# Nanobody mutations against a Paenibacillaceae cytosolic protein

The target is a cytosolic protein from Paenibacillaceae, or possibly one domain of it.

Target sequence: MDGINNILDVKALLRRFGIVIYMGDRLTDYEMWEEELRELYQESMIDMEEFRAAMMILQKAKRNDVDV

Starting nanobody, numbered sequentially like the target: QVQLVESGGGLVQPGGSLRLSCAASGFTISDYDMIWVRQAPGKGPEWIAYIETSGSVHRDDSTKGRFTISRDNAKNTLYLQMTSLKPEDTALYYCARGAGGYGGRIYRGPGTQVTVSS

A model of the two together, with the target as the first chain:
């Protein structure tokens, strides 16, 4: 799992594919990031470890935003 | 219709060089970040490099400067120059058009095979 340990790493991963996400609403951004990550994985642009790590980080971030 | 077609792959000896091409149609490549990815047999895909709309280049340190991404906007073509090739560079190489911002779709080509063997 090379370097996908936090939200900044997920942002960096997405930027490698031209994805720039900042809508000002964190929950909405996280959900759209998940959709983009699913597309990247489906198109063989990222591997399963990258996909799983990024999705886990986003799910944790969404839970923290909702459960506050 | 958006289409990307890679070419220039083949069999090459270790230490050799190849230039891969990615011919784009249905869009203007200078309007998008353009990306090279490779996938070796039995392995997951590996991001190699991209070129921004501005022309700025970013690449993965794992190739140690042996691969250079570029484009020719007049020919609507993306390139990957590979040098000092090693057996571990054996993979299917494919190009992709970046998403173009929030919510954009990724498009990739079918790829061109590079095989590095004695």
């Amino acid at each position: 799992m090379d370097g996908i340990n936090n939200i900044l790493d997920v942002k960096a991963l997405l930027r490698r594919f031209g994805i720039v996400i900042y809508m000002g609403d964190r929950l909405t951004d996280y959900e759209m990031w998940e959709e983009e990550l699913r597309e990247l994985y489906q198109e063989s642009m990222i591997d399963m470890e990258e996909f799983r790590a990024a999705m886990m980080i986003l799910q944790k971030a969404k839970r923290n935003d909702v459960d506050v | 219709q958006v289409q990307l077609v890679e070419s220039g792959g083949g069999l090459v000896q270790p230490g050799g060089s190849l230039r891969l091409s990615c011919a784009a149609s249905g869009f203007t490549i200078s309007d998008y970040d353009m990306i090279w990815v490779r996938q070796a047999p039995g392995k997951g895909p590996e991001w190699i490099a991209y070129i921004e709309t501005s022309g700025s280049v970013h690449r993965d340190d794992s190739t140690k400067g042996r691969f250079t991404i570029s484009r020719d906007n007049a020919k609507n073509t993306l390139y990957l120059q590979m040098t000092s090739l090693k057996p571990e560079d054996t993979a299917l190489y494919y190009c992709a058009r970046g998403a173009g911002g929030y919510g954009g779709r990724i498009y990739r080509g079918p790829g061109t095979q590079v095989t590095v063997s004695s």

All structures and outcomes here are computational predictions of the interface, not measurements.

## I35M + A99E

Predicted affinity after I35M + A99E is sharply reduced. In the starting binder, CDR1's I35 rests against target F17, while CDR3's A99 makes a backbone-to-backbone hydrogen bond with that residue and touches target I19. The mutant cannot be placed reliably. A longer chain and a charge may suit this hydrophobic patch poorly, but their effects cannot be separated.

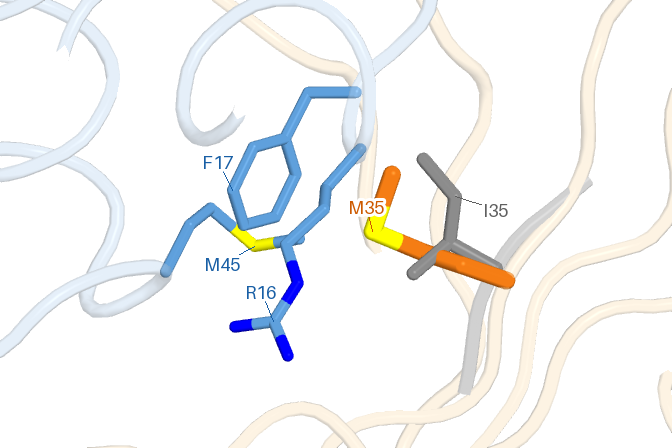
I35M overlaid on the earlier pose, with the old side chain gray, the new one orange and target R16, F17 and M45 blue. The close-ups each come from a single predicted structure, whose polar contacts are dashed; only those that persist from model to model count as bonds in the text.

## D33T + R105Q

If D33T + R105Q is applied, predicted binding goes up. D33 lies against target G18, whereas T33 only grazes target R16 and G18. CDR3 position 105 skims target E39 before and after. Elsewhere, the binder's G104 backbone gains a hydrogen bond to target E36, while its W47 loses a bond to target R16 and contact with target F17. Both mutations remove a charge, but the contacts do not clearly explain the gain. This mutant becomes the working design.

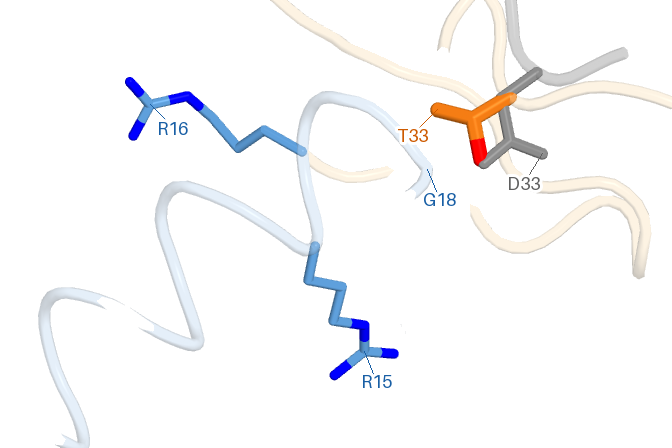
D33T beside target R15, R16 and G18.

## T33L

In a word, the prediction for T33L is worse. Leucine presses against target R16 and F17, but the binder loses E52's salt bridge to target R15, G101's backbone bond to target G18 and Y102's contact with target I21. The extra bulk may displace neighboring loops.

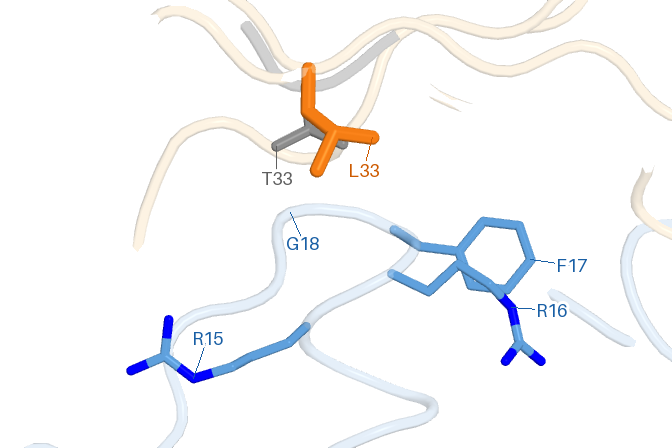
T33L beside target R15, R16, F17 and G18.

## T33Y

With T33Y present, the binder's hold is predicted to loosen. The ring lies against target F17 and G18, making fuller contact than threonine does, so the contacts alone do not explain the loss. T33 stays.

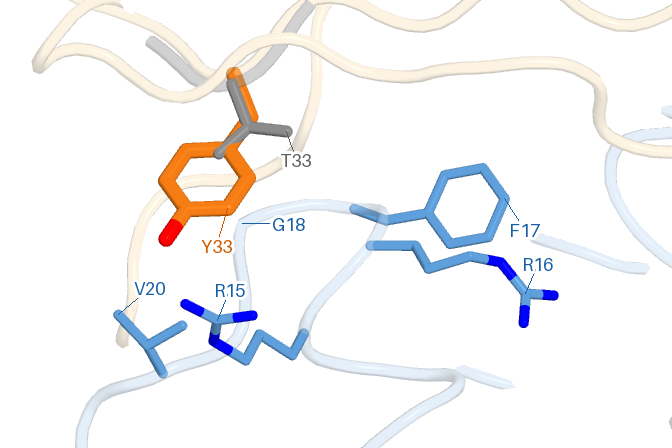
T33Y with target R15 through G18 and V20.

## Y50A

Predicted affinity after Y50A is improved. This CDR2 tyrosine leans on target R16, which alanine hardly reaches. However, framework W47 regains its hydrogen bond to the target R16 backbone and its contact with target F17, and binder T33 settles against target G18. Removing the ring may let this side seat better, despite lost CDR3 contacts with target G18, I21 and E36. Y50A joins the working design.

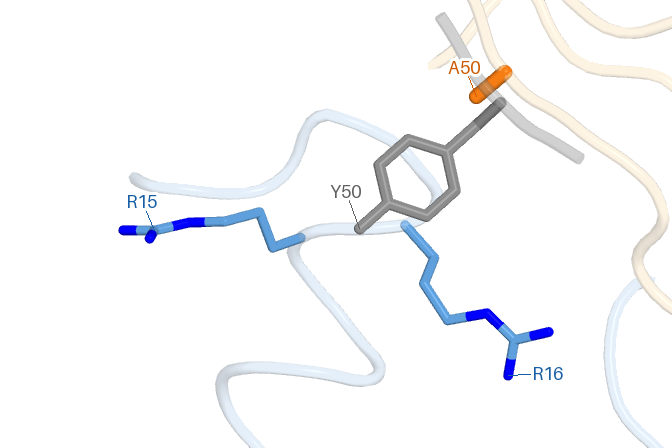
Y50A beside target R15 and R16.

## I35G + G101L

With I35G + G101L applied, predicted binding goes down. Glycine gives up I35's contact with target F17, plausibly leaving a hydrophobic gap. In CDR3, G101 brushes target I21, while L101 finds no lasting partner. Framework Y94 and R108 also lose contact with target M45 and E43, respectively. Neither mutation is tested alone.

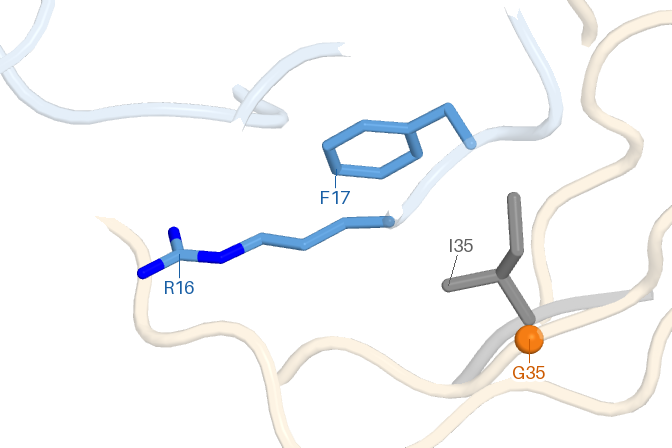
I35G beside target R16 and F17.

## G98L + I106L

The short verdict on G98L + I106L is a much worse prediction. In the working design's CDR3, G98 lightly touches target F17, and I106 nestles against target E39, L40 and M45, its backbone hydrogen-bonded to that glutamate. The mutant has no dependable placement. Added bulk at 98 or altered branching at 106 could spoil the fit.

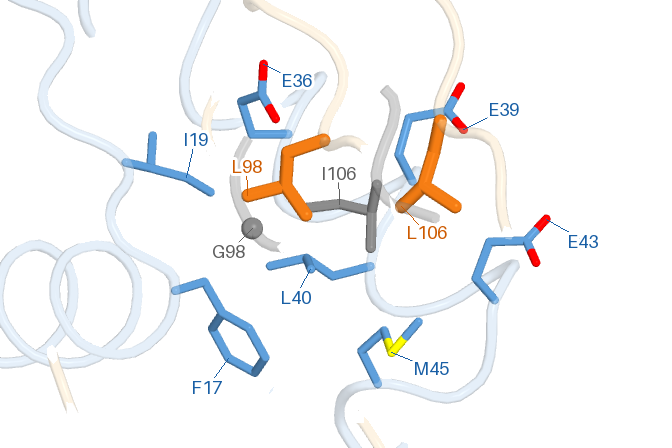
G98L + I106L with target F17, I19, E39, L40 and M45.

## I106H

Provided I106H is present, the modelled hold loosens. Histidine gains a hydrogen bond to target E36 and contact with target I19, but loses the backbone bond to target E39 and contact with target M45. A polar ring seems a poor substitute for isoleucine among these largely hydrophobic neighbors.

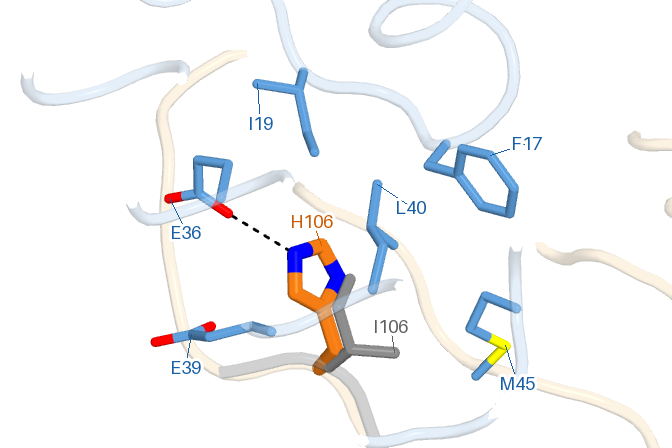
I106H with target I19, E36, E39, L40 and M45.

## H58S + G104S

Computed affinity after H58S + G104S is improved. CDR2 position 58 has no stable target contact in either form. In CDR3, G104 only skims target E36 and E39, whereas S104 hydrogen-bonds to target E36. A small hydroxyl suits a carboxylate and may explain the gain, though an indirect contribution from H58S remains possible. Both enter the working design.

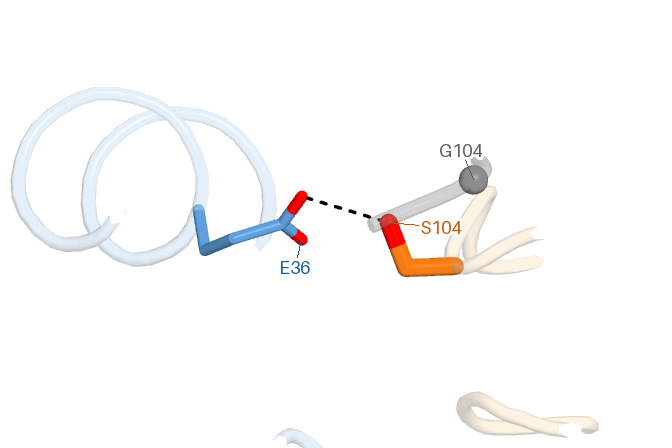
G104S beside target E36.

## I35V + A50Y

If I35V + A50Y is applied, binding is expected to go down. The shorter valine still meets target F17, and the restored tyrosine lies against target R16 and hydrogen-bonds to target R15. These contacts do not explain the decline. It agrees with the earlier preference for A50, although valine may share the blame.

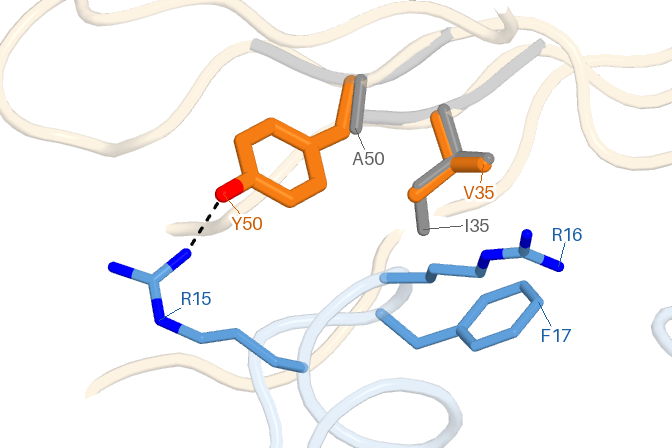
I35V + A50Y with target R15, R16 and F17.

## E52Q + A99S

In a word, E52Q + A99S is predicted to be worse. Neutral glutamine loses the salt bridge from CDR2's E52 to target R15. S99 keeps alanine's contacts and adds a hydrogen bond to the target G18 backbone. The lost charge pair may outweigh that addition, but neither mutation is isolated.

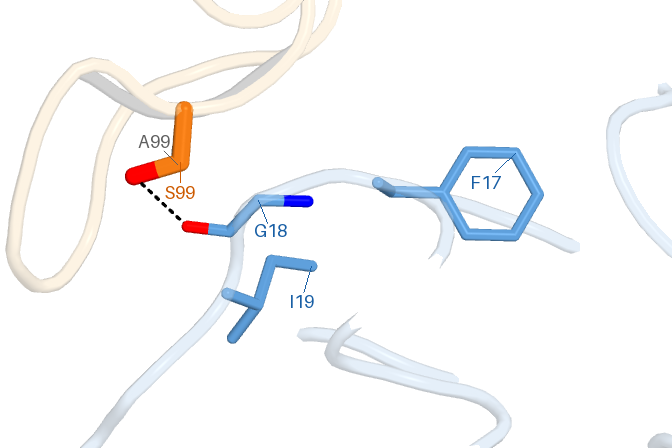
A99S beside target F17, G18 and I19.

## T33Q + A50Y

With T33Q + A50Y present, the predicted hold loosens greatly. Q33 trades threonine's contact with target F17 for hydrogen bonds to the target backbone at R15 and R16, and Y50 again leans on target R16. That arginine loses its salt bridge with binder D60 and its backbone bond with binder W47, while binder Y94 leaves target M45. Together, the larger side chains may crowd out these framework interactions.

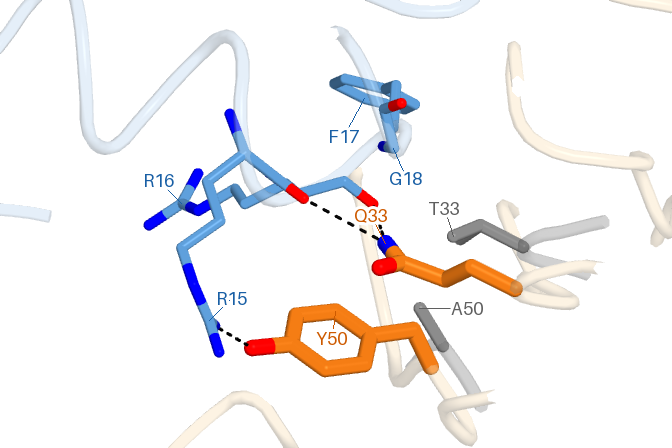
T33Q + A50Y with target R15 through G18.

## E52Y + G98I

Modelled affinity after E52Y + G98I is reduced. Y52 exchanges the salt bridge to target R15 for a bond to the target R16 backbone and contact with target G18. I98 presses against target F17 and I19, but neighboring binder A99 loses its backbone bond to target F17 and its other contacts. Either the lost charge or a displaced CDR3 could be responsible.

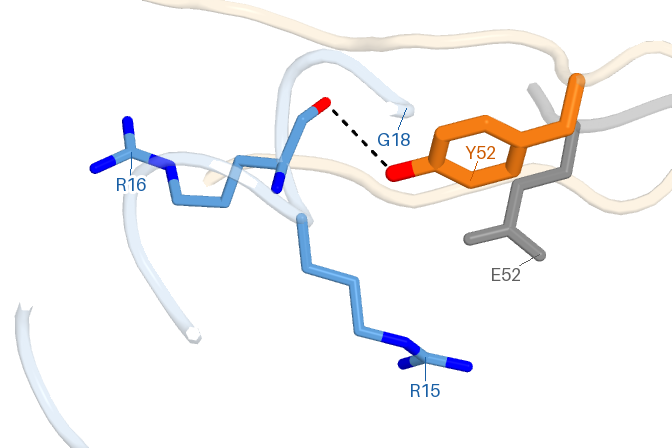
E52Y beside target R15, R16 and G18.

## A99W

If A99W is applied, predicted binding goes down. Tryptophan retains alanine's interactions and extends to target V20 and I21, while binder Y102 gains a bond to the target Y22 backbone. The added contacts leave the loss unexplained, though accommodating the large ring may strain the loop.

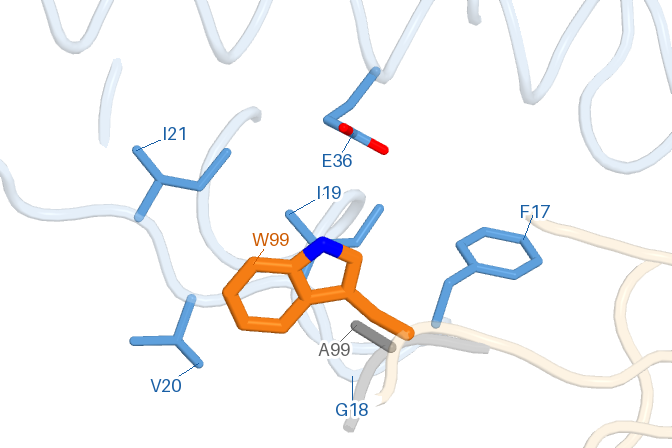
A99W with target F17 through I21 and E36.

## Q105Y

Put briefly, Q105Y is predicted to be much worse. In the working design, Q105 now hydrogen-bonds to target E39. The mutant yields no trustworthy complex, so its contacts are unknown. A rigid aromatic ring may not fit where the flexible amide does.

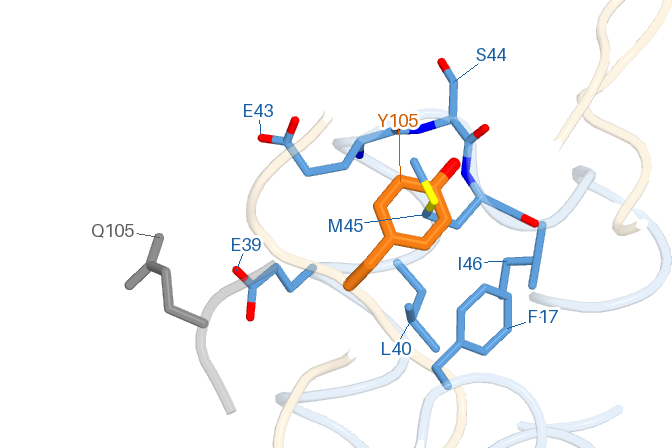
Q105Y overlaid on the earlier pose, near target E39, L40, E43 and M45.

## I35R

Provided I35R is present, the hold is expected to loosen sharply. The mutant cannot be positioned with confidence. Isoleucine offers target F17 a compact hydrophobic partner, and arginine probably forces both extra length and an unpaired charge into that space.

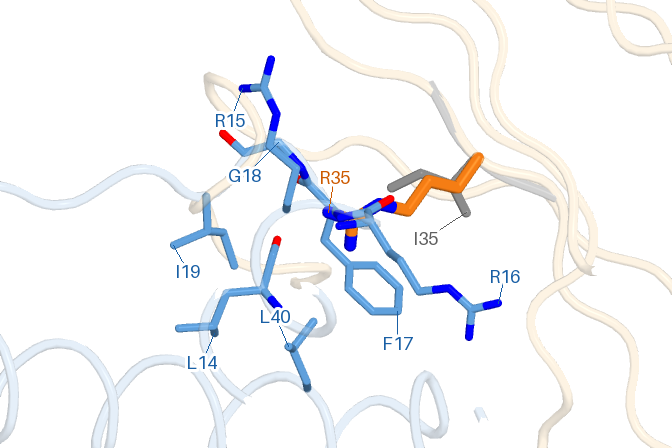
I35R overlaid on the earlier pose, near target L14 through I19 and L40.

## A99I + Q105H

Predicted affinity after A99I + Q105H is reduced. I99 keeps the backbone bond to target F17 but swaps contact with target G18 for target E36. H105 preserves a hydrogen bond to target E39, while binder T33 loses contact with target F17. Bulk at 99 may shift the fit, although histidine could also contribute.

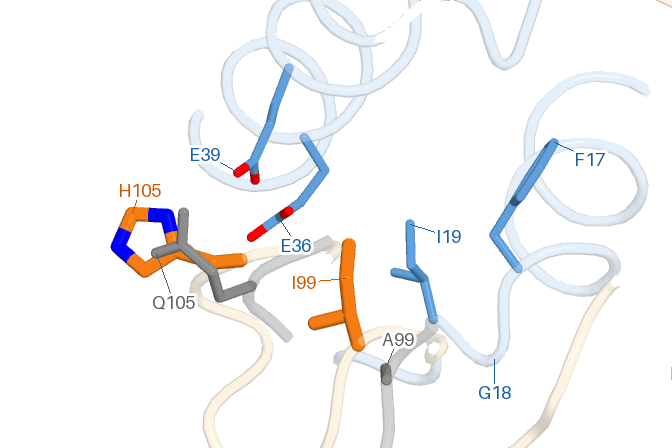
A99I + Q105H with target F17, G18, I19, E36 and E39.

## T33Y + A99Y

With T33Y + A99Y applied, computed binding goes down. Y33 touches target F17 and G18 as threonine does, and Y99 adds target I21 to alanine's contacts. No lost interaction explains the result, but it echoes the single mutants T33Y and A99W.

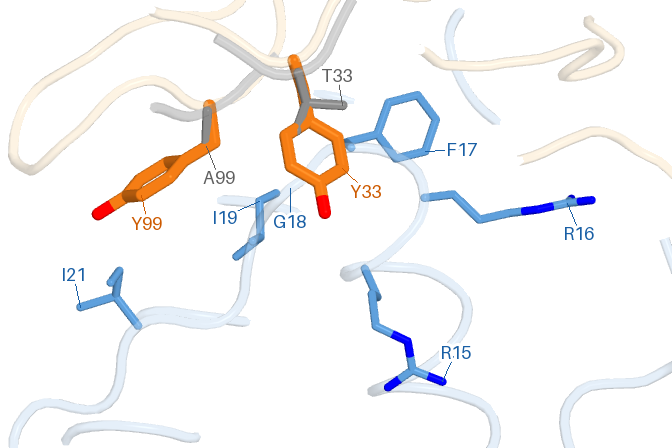
T33Y + A99Y with target R15 through I19 and I21.

## I106H with S58 and S104 in place

The verdict on I106H in this working design is a much worse prediction. Histidine again bonds to target E36, but gives up the backbone bond to target E39 and contacts with target L40, E43 and M45. Framework Y94 and R108 also lose target M45, and this wider disruption may explain the larger penalty.

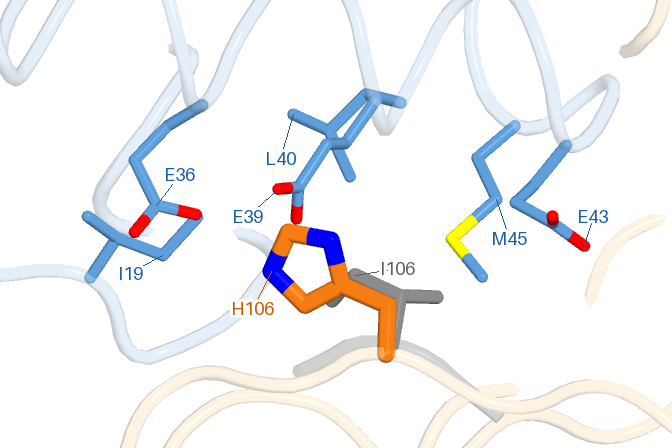
I106H with target I19, E36, E39, L40, E43 and M45.

## D33T + Y50A + H58S + G104S + R105Q

The best design carries these five mutations. Its interface is confidently modelled, and its predicted binding is far better than the starting nanobody's.

Final sequence: QVQLVESGGGLVQPGGSLRLSCAASGFTISDYTMIWVRQAPGKGPEWIAAIETSGSVSRDDSTKGRFTISRDNAKNTLYLQMTSLKPEDTALYYCARGAGGYGSQIYRGPGTQVTVSS

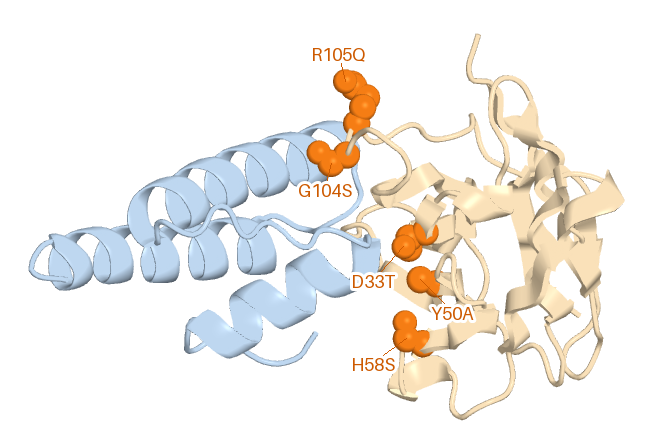
The final complex, with the target pale blue, the binder pale orange and the mutated side chains as orange spheres.

The predictions favor hydrophobic cover for target F17, L40 and M45. Isoleucine is preferred at binder positions 35 and 106, alongside A96 and the framework's P45, W47, Y94 and R108. These supporting residues are never mutated, so their importance is inferred from contacts alone.

Around that core, the favored design pairs its acidic E52 and D60 with target R15 and R16, and its neutral hydrogen-bond donors S104 and Q105 with target E36 and E39. It stays small at T33, A50, G98 and A99, with A99 bonding to target F17 through its backbone.

The predictions argue against bulk at binder positions 33, 50 and 99, arginine at 35, tyrosine at 105 and histidine at 106. Larger side chains often add contacts here yet lower predicted binding, so any new contact needs weighing against what it may displace.